# Side-chain substitutions in a minibinder against a Haloterrigena BFN domain

The site on this BFN domain-containing protein from Haloterrigena posed a mixed chemical problem: a binder had to cover hydrophobic side chains and pair with exposed backbone while lying among charged, mostly acidic residues. All structures and binding changes described here were computed, and none was confirmed by measurement.

Target: MQASIDAVRVAGTPEGPVPVVVLAVEDEDDVVPIFIGFNEATSIARGLEADDIGRPLTHDLLLDVMEELGSRIDHVVINEIEQREDGQGGTYIADLHVQTPRGETVIDARPSDSLALAARTNASIEVTEDVFTDGRDESEKFEQLEDIRNVSGDM

Starting 93-residue binder: SPLPYLRALLSERELEGILAGLTPQERRWFLAFIDGEGEEPYDDLTEEDFEALVENVQRAFEENDMSSDMRSFFIEAMRAFYPRLLARRAARQ

Here is the predicted structure of the unmutated complex.
């Protein structure tokens, strides 16, 4: 299923703000929220802004190295794997599809890293039907949350 | 602006279903948690009660078809909260 990064938002907790990346899914009203770390969320948000910040972040450096090696990101697939022995559900992973001089390869990655790279390259994002079925939620819940770019002003 | 609290991540239907799986005392603690209440609602919460609450909330989440990512997020938030609650109660005395 085709998806896009709708927003990077924050929810309040007793421990402080926690970021969530919200994936919009084509032809669907529901979204797929993914809770991620603050550093990764900041990287995604910066990639979406298309800002030239003067100094490369880690994800910018990674893309520069890939380009020097004649490679590029083709697309990202957000998938779910079953790995819980204690009866909890699956964990999100990402399949990072890369074009190399030797052909296509697939790299196992964190969803947060793959989305940070996709935000910088406009690479297409897919979610599997299992991820959508298991992870879909009401868009209204996340529309009420603040954008991560605004949260630093609360301090 | 203030951040919306954890209750905003639950629909009314989900919240009703979760609460149905809890004792009246556990409902009071869980509601206080998702509303961001600080210390006094938890004055009678023991460690044994907390572990039972977490277990029952996790079961209720699964029974209400919450995503694995959302369930893990809430449980981790609850488990991070409890030691800080104990520290705040100790400092108040």
């Amino acid at each position: 299923m085709q998806a896009s990064i709708d927003a990077v938002r924050v929810a309040g907790t007793p421990e402080g703000p926690v970021p969530v990346v919200v994936l919009a899914v084509e032809d669907e009203d529901d979204v797929v929220p993914i809770f991620i770390g603050f550093n990764e969320a900041t990287s995604i948000a910066r990639g979406l802004e298309a800002d030239d910040i003067g100094r490369p972040l880690t994800h910018d450096l990674l893309l520069d190295v890939m380009e020097e090696l004649g490679s590029r990101i083709d697309h990202v697939v957000i998938n779910e794997i079953e790995q819980r022995e204690d009866g909890q559900g699956g964990t999100y992973i990402a399949d990072l599809h890369v074009q190399t001089p030797r052909g296509e390869t697939v790299i196992d990655a964190r969803p947060s890293d793959s989305l940070a790279l996709a935000a910088r390259t406009n690479a297409s994002i897919e979610v599997t039907e299992d991820v959508f079925t298991d992870g879909r939620d009401e868009s209204e819940k996340f529309e009420q949350l603040e954008d991560i770019r605004n949260v630093s002003g609360d301090m | 602006s203030p951040l919306p609290y954890l209750r905003a991540l639950l629909s009314e239907r989900e919240l009703e279903g979760i609460l149905a799986g809890l004792t009246p005392q556990e409902r009071r603690w869980f509601l206080a948690f998702i509303d961001g209440e600080g210390e006094e609602p938890y004055d009678d919460l023991t460690e044994e009660d907390f572990e039972a609450l977490v277990e029952n909330v996790q079961r209720a989440f699964e029974e209400n078809d919450m995503s694995s990512d959302m369930r893990s997020f809430f449980i981790e938030a609850m488990r991070a909260f409890y030691p800080r609650l104990l520290a705040r109660r100790a400092a108040r005395q």

Each variant was built on and compared with the running best, initially the starting design. Substitutions were carried forward only where stated.

## 1. Asp69Asn

On a quick computational pass, Asp69Asn seemed binding-neutral. In the binder's fourth helix, Asp69 had hydrogen-bonded to the backbone of target Phe35. The amide bonded to target Pro33 instead and stayed against Tyr92, while binder Ser68 gained a backbone hydrogen bond to target Asp134. The negative charge appeared dispensable.

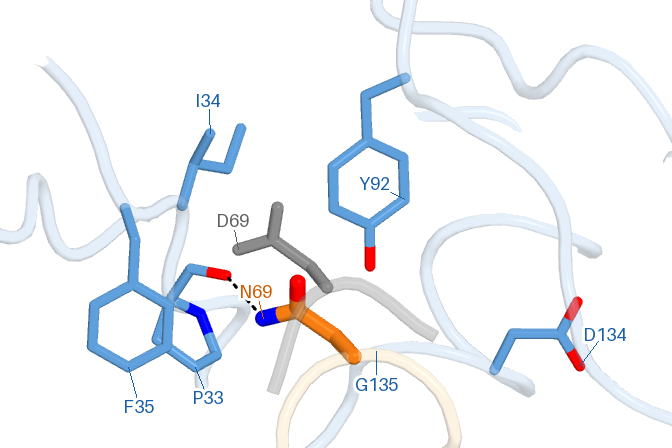
Asp69Asn near target Pro33, Phe35 and Tyr92, with the old side chain gray, the new one orange and target residues blue. The close-ups each come from a single predicted structure, whose polar contacts are dashed; a bond that most other predictions lack is treated as absent in the text.

## 2. Glu62Arg and Asp69Phe

Glu62Arg with Asp69Phe was evaluated for its effect on binding, and the prediction was neutral. Position 62, in the third helix, had no persistent target contact with either charge. Phe69 gave up the bond to target Phe35 but lay across a wider patch, including Gly90, Thr91 and Tyr92, and paired its backbone with Asp134. The added surface may merely have offset the lost bond.

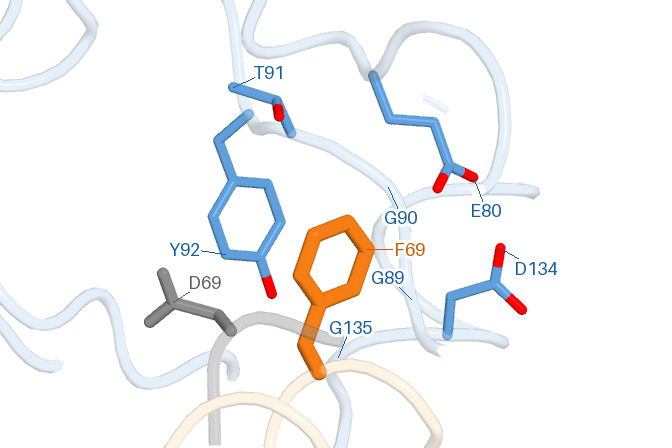
Asp69Phe with target Gly90, Thr91, Tyr92 and Asp134.

## 3. Leu10Ser

For the Leu10Ser variant, predicted affinity fell. Both side chains, in the binder's N-terminal loop, only grazed target Lys141, so the contacts did not explain the loss. Leucine may have supported the loop's shape.

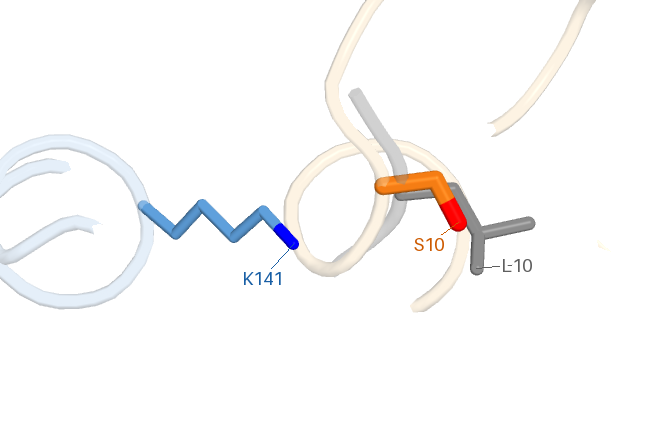
Leu10Ser beside target Lys141.

## 4. Leu6Phe

Introduced into the running best, Leu6Phe produced a predicted loss in binding. Leu6, in the same loop, had rested on target Thr13. Phenylalanine kept that contact, reached Pro14 and added a backbone hydrogen bond to Gly12. These gains left the decline unexplained, although a rigid ring may have fitted less comfortably.

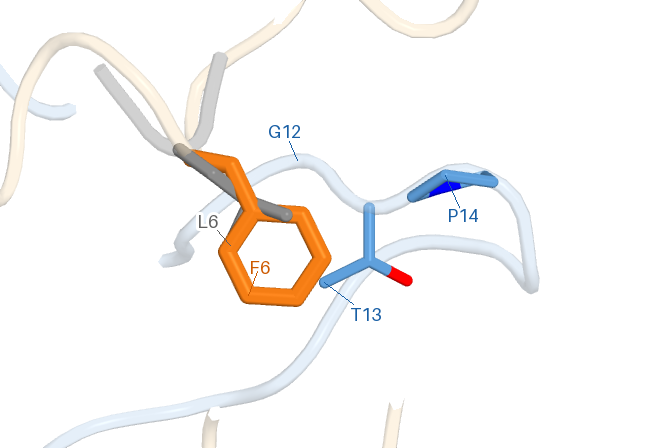
Leu6Phe with target Gly12, Thr13 and Pro14.

## 5. Arg71Ile

In the Arg71Ile variant, the modelled interaction was preserved. Arg71, in the fourth helix, had only brushed target Gln88 and Gly89, and isoleucine made no lasting contact. That peripheral touch apparently contributed little.

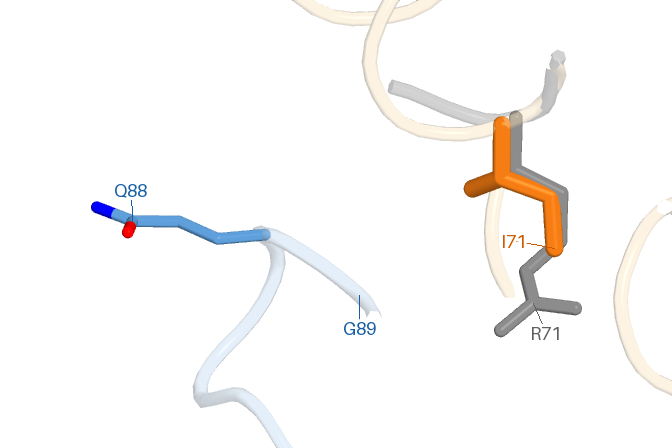
Arg71Ile near target Gln88 and Gly89.

## 6. Ala8Val

At first look, Ala8Val was predicted to help binding. Ala8, in the N-terminal loop, had scarcely reached target Lys141 and Gln144. Valine packed against Gln144, probably because its extra methyl groups bridged the gap, and binder Ser68 settled against target Gly90. This variant became the running best.

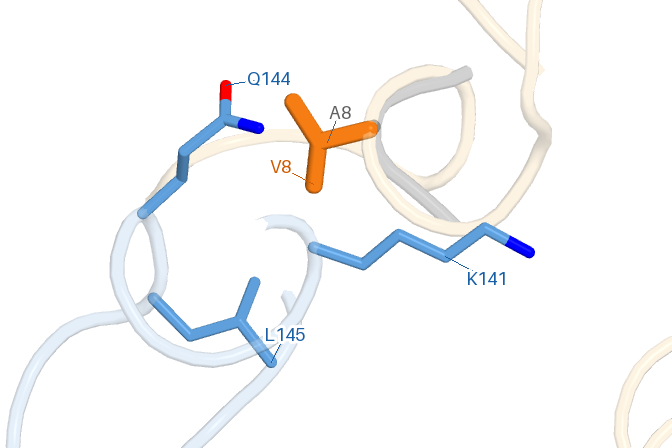
Ala8Val with target Lys141, Gln144 and Leu145.

## 7. Val8Phe and Arg84Tyr

The computed verdict on Val8Phe with Arg84Tyr was strongly unfavorable. Phe8 still lay against target Gln144. In the fourth helix, however, Arg84 had packed against target Glu15 and formed a salt bridge with it, whereas uncharged tyrosine hardly met Pro14 or Glu15. Binder Tyr5 and Phe73 also lost contact with target Gly12 and Thr13, respectively. The broken salt bridge was a plausible cause, but neither substitution was tested alone.

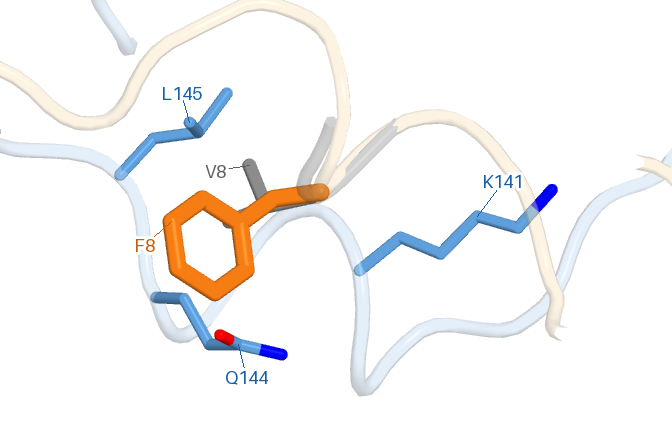
Val8Phe with target Lys141, Gln144 and Leu145.

## 8. Ser11His and Asp69Phe

With Ser11His and Asp69Phe, predicted affinity dropped below that of the running best. Loop position 11 skimmed target Glu138 and Lys141 before and after. Phe69 again traded the bond to target Phe35 for broader packing, while binder Ser68 lost target Gly90 and binder Phe73 lost target Thr13. Because variant 2 had tolerated Phe69 in a different background, the loss could have reflected histidine, the background or the combination.

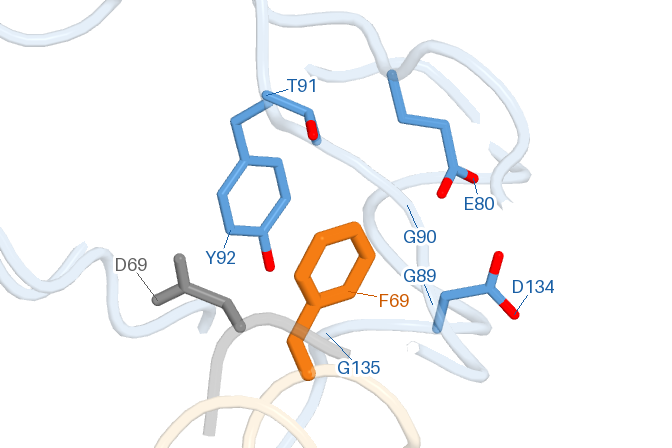
Asp69Phe with target Glu80, Gly90, Tyr92 and Asp134.

## 9. Asp69Ala

Asp69Ala produced no net change in computed binding. Alanine lost the hydrogen bond to target Phe35 and retained only slight contact with Phe35 and Tyr92. Other contacts rearranged, with binder Leu9 leaving target Phe35 for Leu145. The aspartate's bond was apparently not essential.

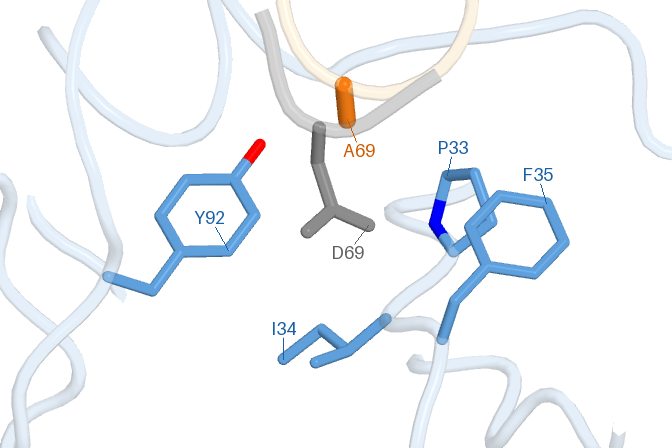
Asp69Ala near target Phe35 and Tyr92.

## 10. Tyr5Gln

In the Tyr5Gln variant, the predicted interaction held steady. Tyr5, in the N-terminal loop, had covered target Gly12 and Thr13, whereas glutamine only grazed Gly12. The aromatic packing seemed to add little.

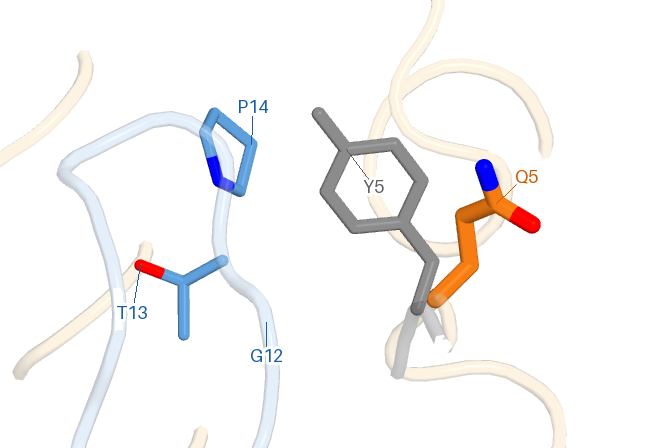
Tyr5Gln with target Gly12, Thr13 and Pro14.

## 11. Leu6Lys

Leu6Lys appeared to hurt predicted binding severely. Leucine had packed against target Thr13, but with lysine no reliable bound arrangement emerged. Placing a charge in this close contact was probably costly, even on an acidic target.

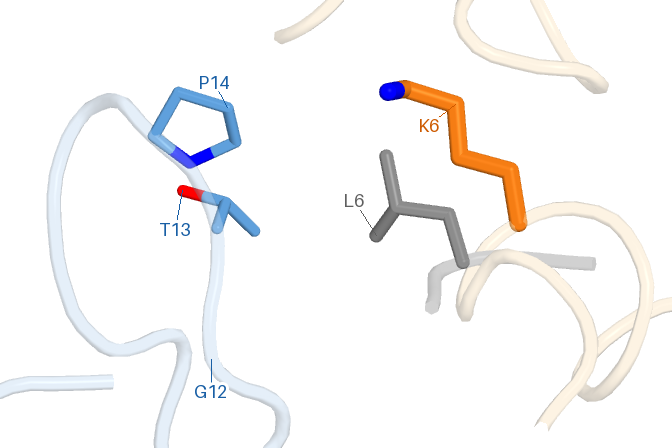
Leu6Lys near target Gly12, Thr13 and Pro14.

## 12. Val8Asn

Val8Asn was assessed, and the prediction was unfavorable. Asparagine replaced valine's packing on target Gln144 with glancing contacts to Lys141 and Gln144, and binder Tyr5 lost target Gly12 and Thr13. Since the side chains were similar in size, valine's advantage probably lay in its nonpolar, branched shape.

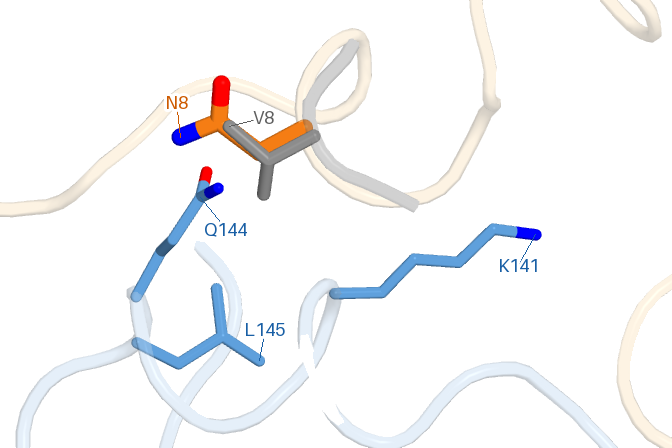
Val8Asn with target Lys141 and Gln144.

## 13. Phe73Met

For the Phe73Met variant, predicted affinity rose. From the fourth helix, Phe73 had contacted target Thr13, Val18 and Phe35. Methionine kept the hydrophobic pair and released Thr13, while binder Val8 and Leu9 gained packing on target Leu145. Its flexible chain may have let the partners settle together better. This variant became the running best.

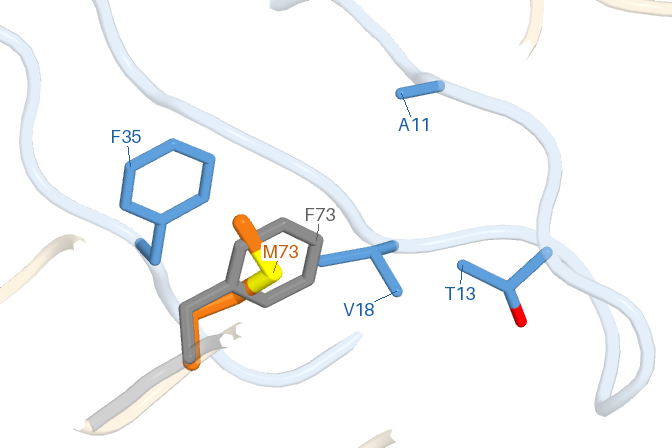
Phe73Met with target Thr13, Val18 and Phe35.

## 14. Pro4Val and Asp35Asn

Introduced together, Pro4Val and Asp35Asn produced a predicted gain in binding. Val4, in the N-terminal loop, kept proline's backbone hydrogen bond to target Gly12 and its packing on Leu145. Binder position 35, in the second helix, had no stable target contact in either form. Binder Val8 and Leu9 lost target Leu145, and binder Leu3 lost target Glu146, so contacts did not account for the gain. A freer backbone or weaker repulsion from the acidic target could have helped. Both substitutions entered the running best.

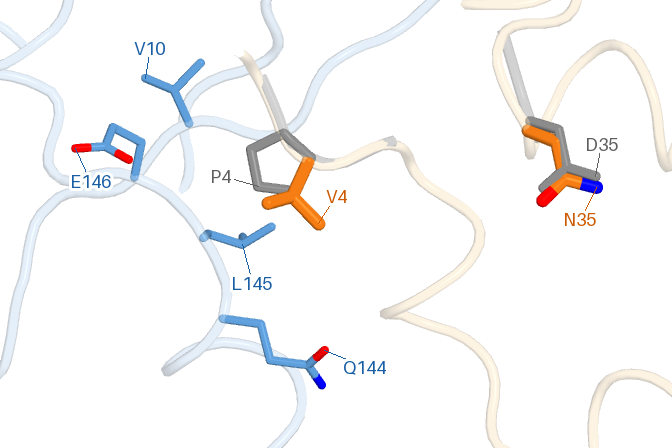
The Pro4Val and Asp35Asn variant, with target Val10, Gln144, Leu145 and Glu146.

## 15. Phe33Tyr and Glu62Met

With Phe33Tyr and Glu62Met, the modelled interaction was maintained. Either ring at binder position 33, in the second helix, lay against target Pro14. Met62 packed against target Gln88, which glutamate had only brushed, but the pair brought no evident benefit.

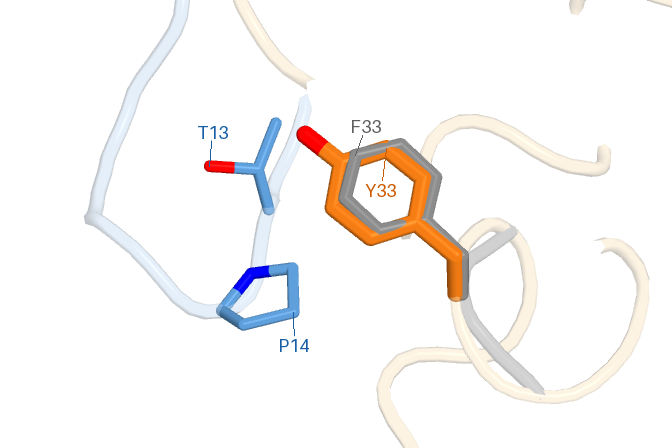
Phe33Tyr beside target Thr13 and Pro14.

## 16. Leu6Ile

Leu6Ile seemed neutral for predicted binding. Isoleucine retained the packing on target Thr13 and the backbone hydrogen bond to Gly12 that leucine had by then acquired. Together with the phenylalanine and lysine variants, this suggested a preference for medium-sized aliphatic side chains.

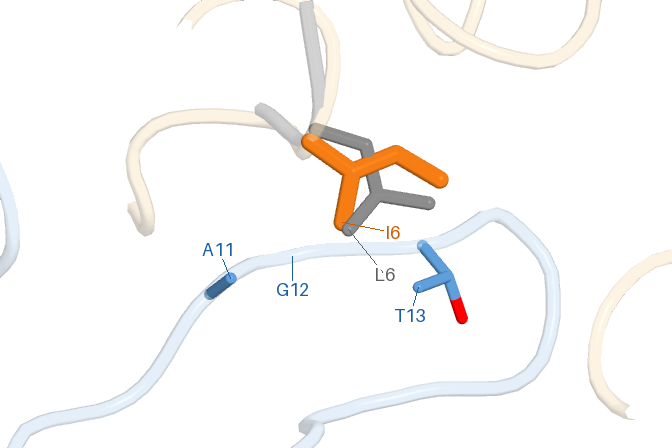
Leu6Ile with target Ala11, Gly12 and Thr13.

## 17. Arg71Lys and Ala77Asp

The prediction for Arg71Lys with Ala77Asp was strongly unfavorable. In the fourth helix, Arg71 had lightly touched target Gln88 and Gly89, and Ala77 had just reached Thr13. The variant gave no dependable model of the complex. Since position 71 had tolerated isoleucine, a carboxylate crowded against the target was the likelier cause, although Ala77Asp was not tested alone.

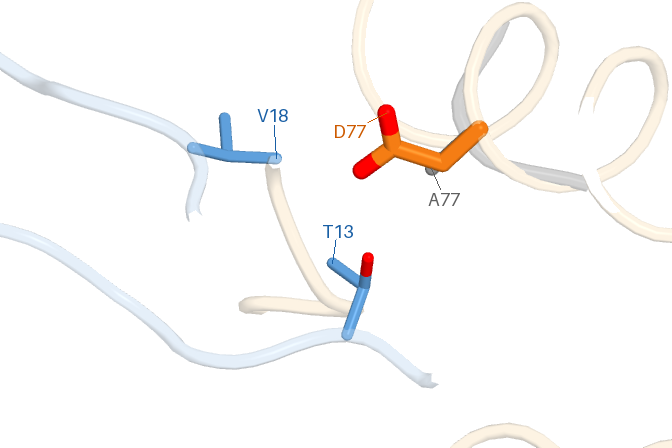
Ala77Asp near target Thr13 and Val18, with the variant laid onto the earlier design's pose.

## 18. Leu9Tyr

For the Leu9Tyr variant, predicted affinity fell sharply. Leu9, in the N-terminal loop, had packed against target Phe35 and Phe142, its backbone hydrogen-bonded to Lys141. Tyrosine kept these contacts, reached Ala11 and Leu145, and bonded to the Val18 backbone. However, binder Leu3 lost target Pro17, binder Phe33 lost target Pro14, and binder Leu6 lost its bond to target Gly12. The larger ring probably displaced the surrounding interface.

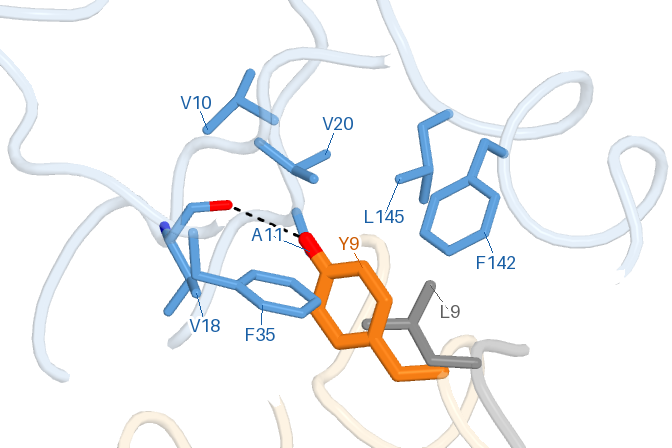
Leu9Tyr with target Ala11, Val18, Phe35, Phe142 and Leu145.

## The best design and the target's preferences

The overall best was variant 14, which carried Pro4Val, Ala8Val, Asp35Asn and Phe73Met and was predicted to bind far better than the starting design.

Final binder: SPLVYLRVLLSERELEGILAGLTPQERRWFLAFINGEGEEPYDDLTEEDFEALVENVQRAFEENDMSSDMRSMFIEAMRAFYPRLLARRAARQ

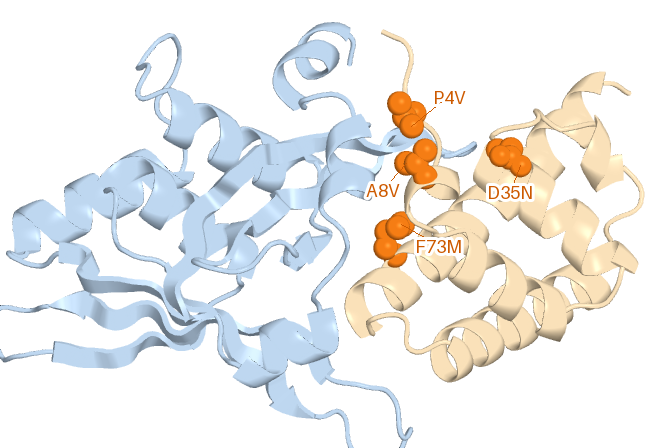
The final complex, with the target pale blue, the binder pale orange and side chains that differed from the start as orange spheres.

The predictions favored an interface carried by the binder's N-terminal loop and fourth helix. In the loop, they favored backbone pairing of positions 4 and 6 with target Gly12, leucine or isoleucine at 6 against Thr13, valine at 8 against Gln144, and leucine at 9 against Phe35 and Phe142. In the helix, they favored methionine at 73 against target Val18 and Phe35. Less certainly, they supported keeping binder Arg84 paired with target Glu15, a small uncharged residue at 77, and an aromatic ring at 33 against target Pro14. Binder positions 5, 62, 69 and 71 appeared permissive.

The predictions disfavored aromatic bulk at binder positions 6 and 9, lysine at 6, asparagine at 8, serine at 10 and probably aspartate at 77. Overall, well-fitted nonpolar side chains of moderate size fared better in the models than larger ones that simply touched more of the target.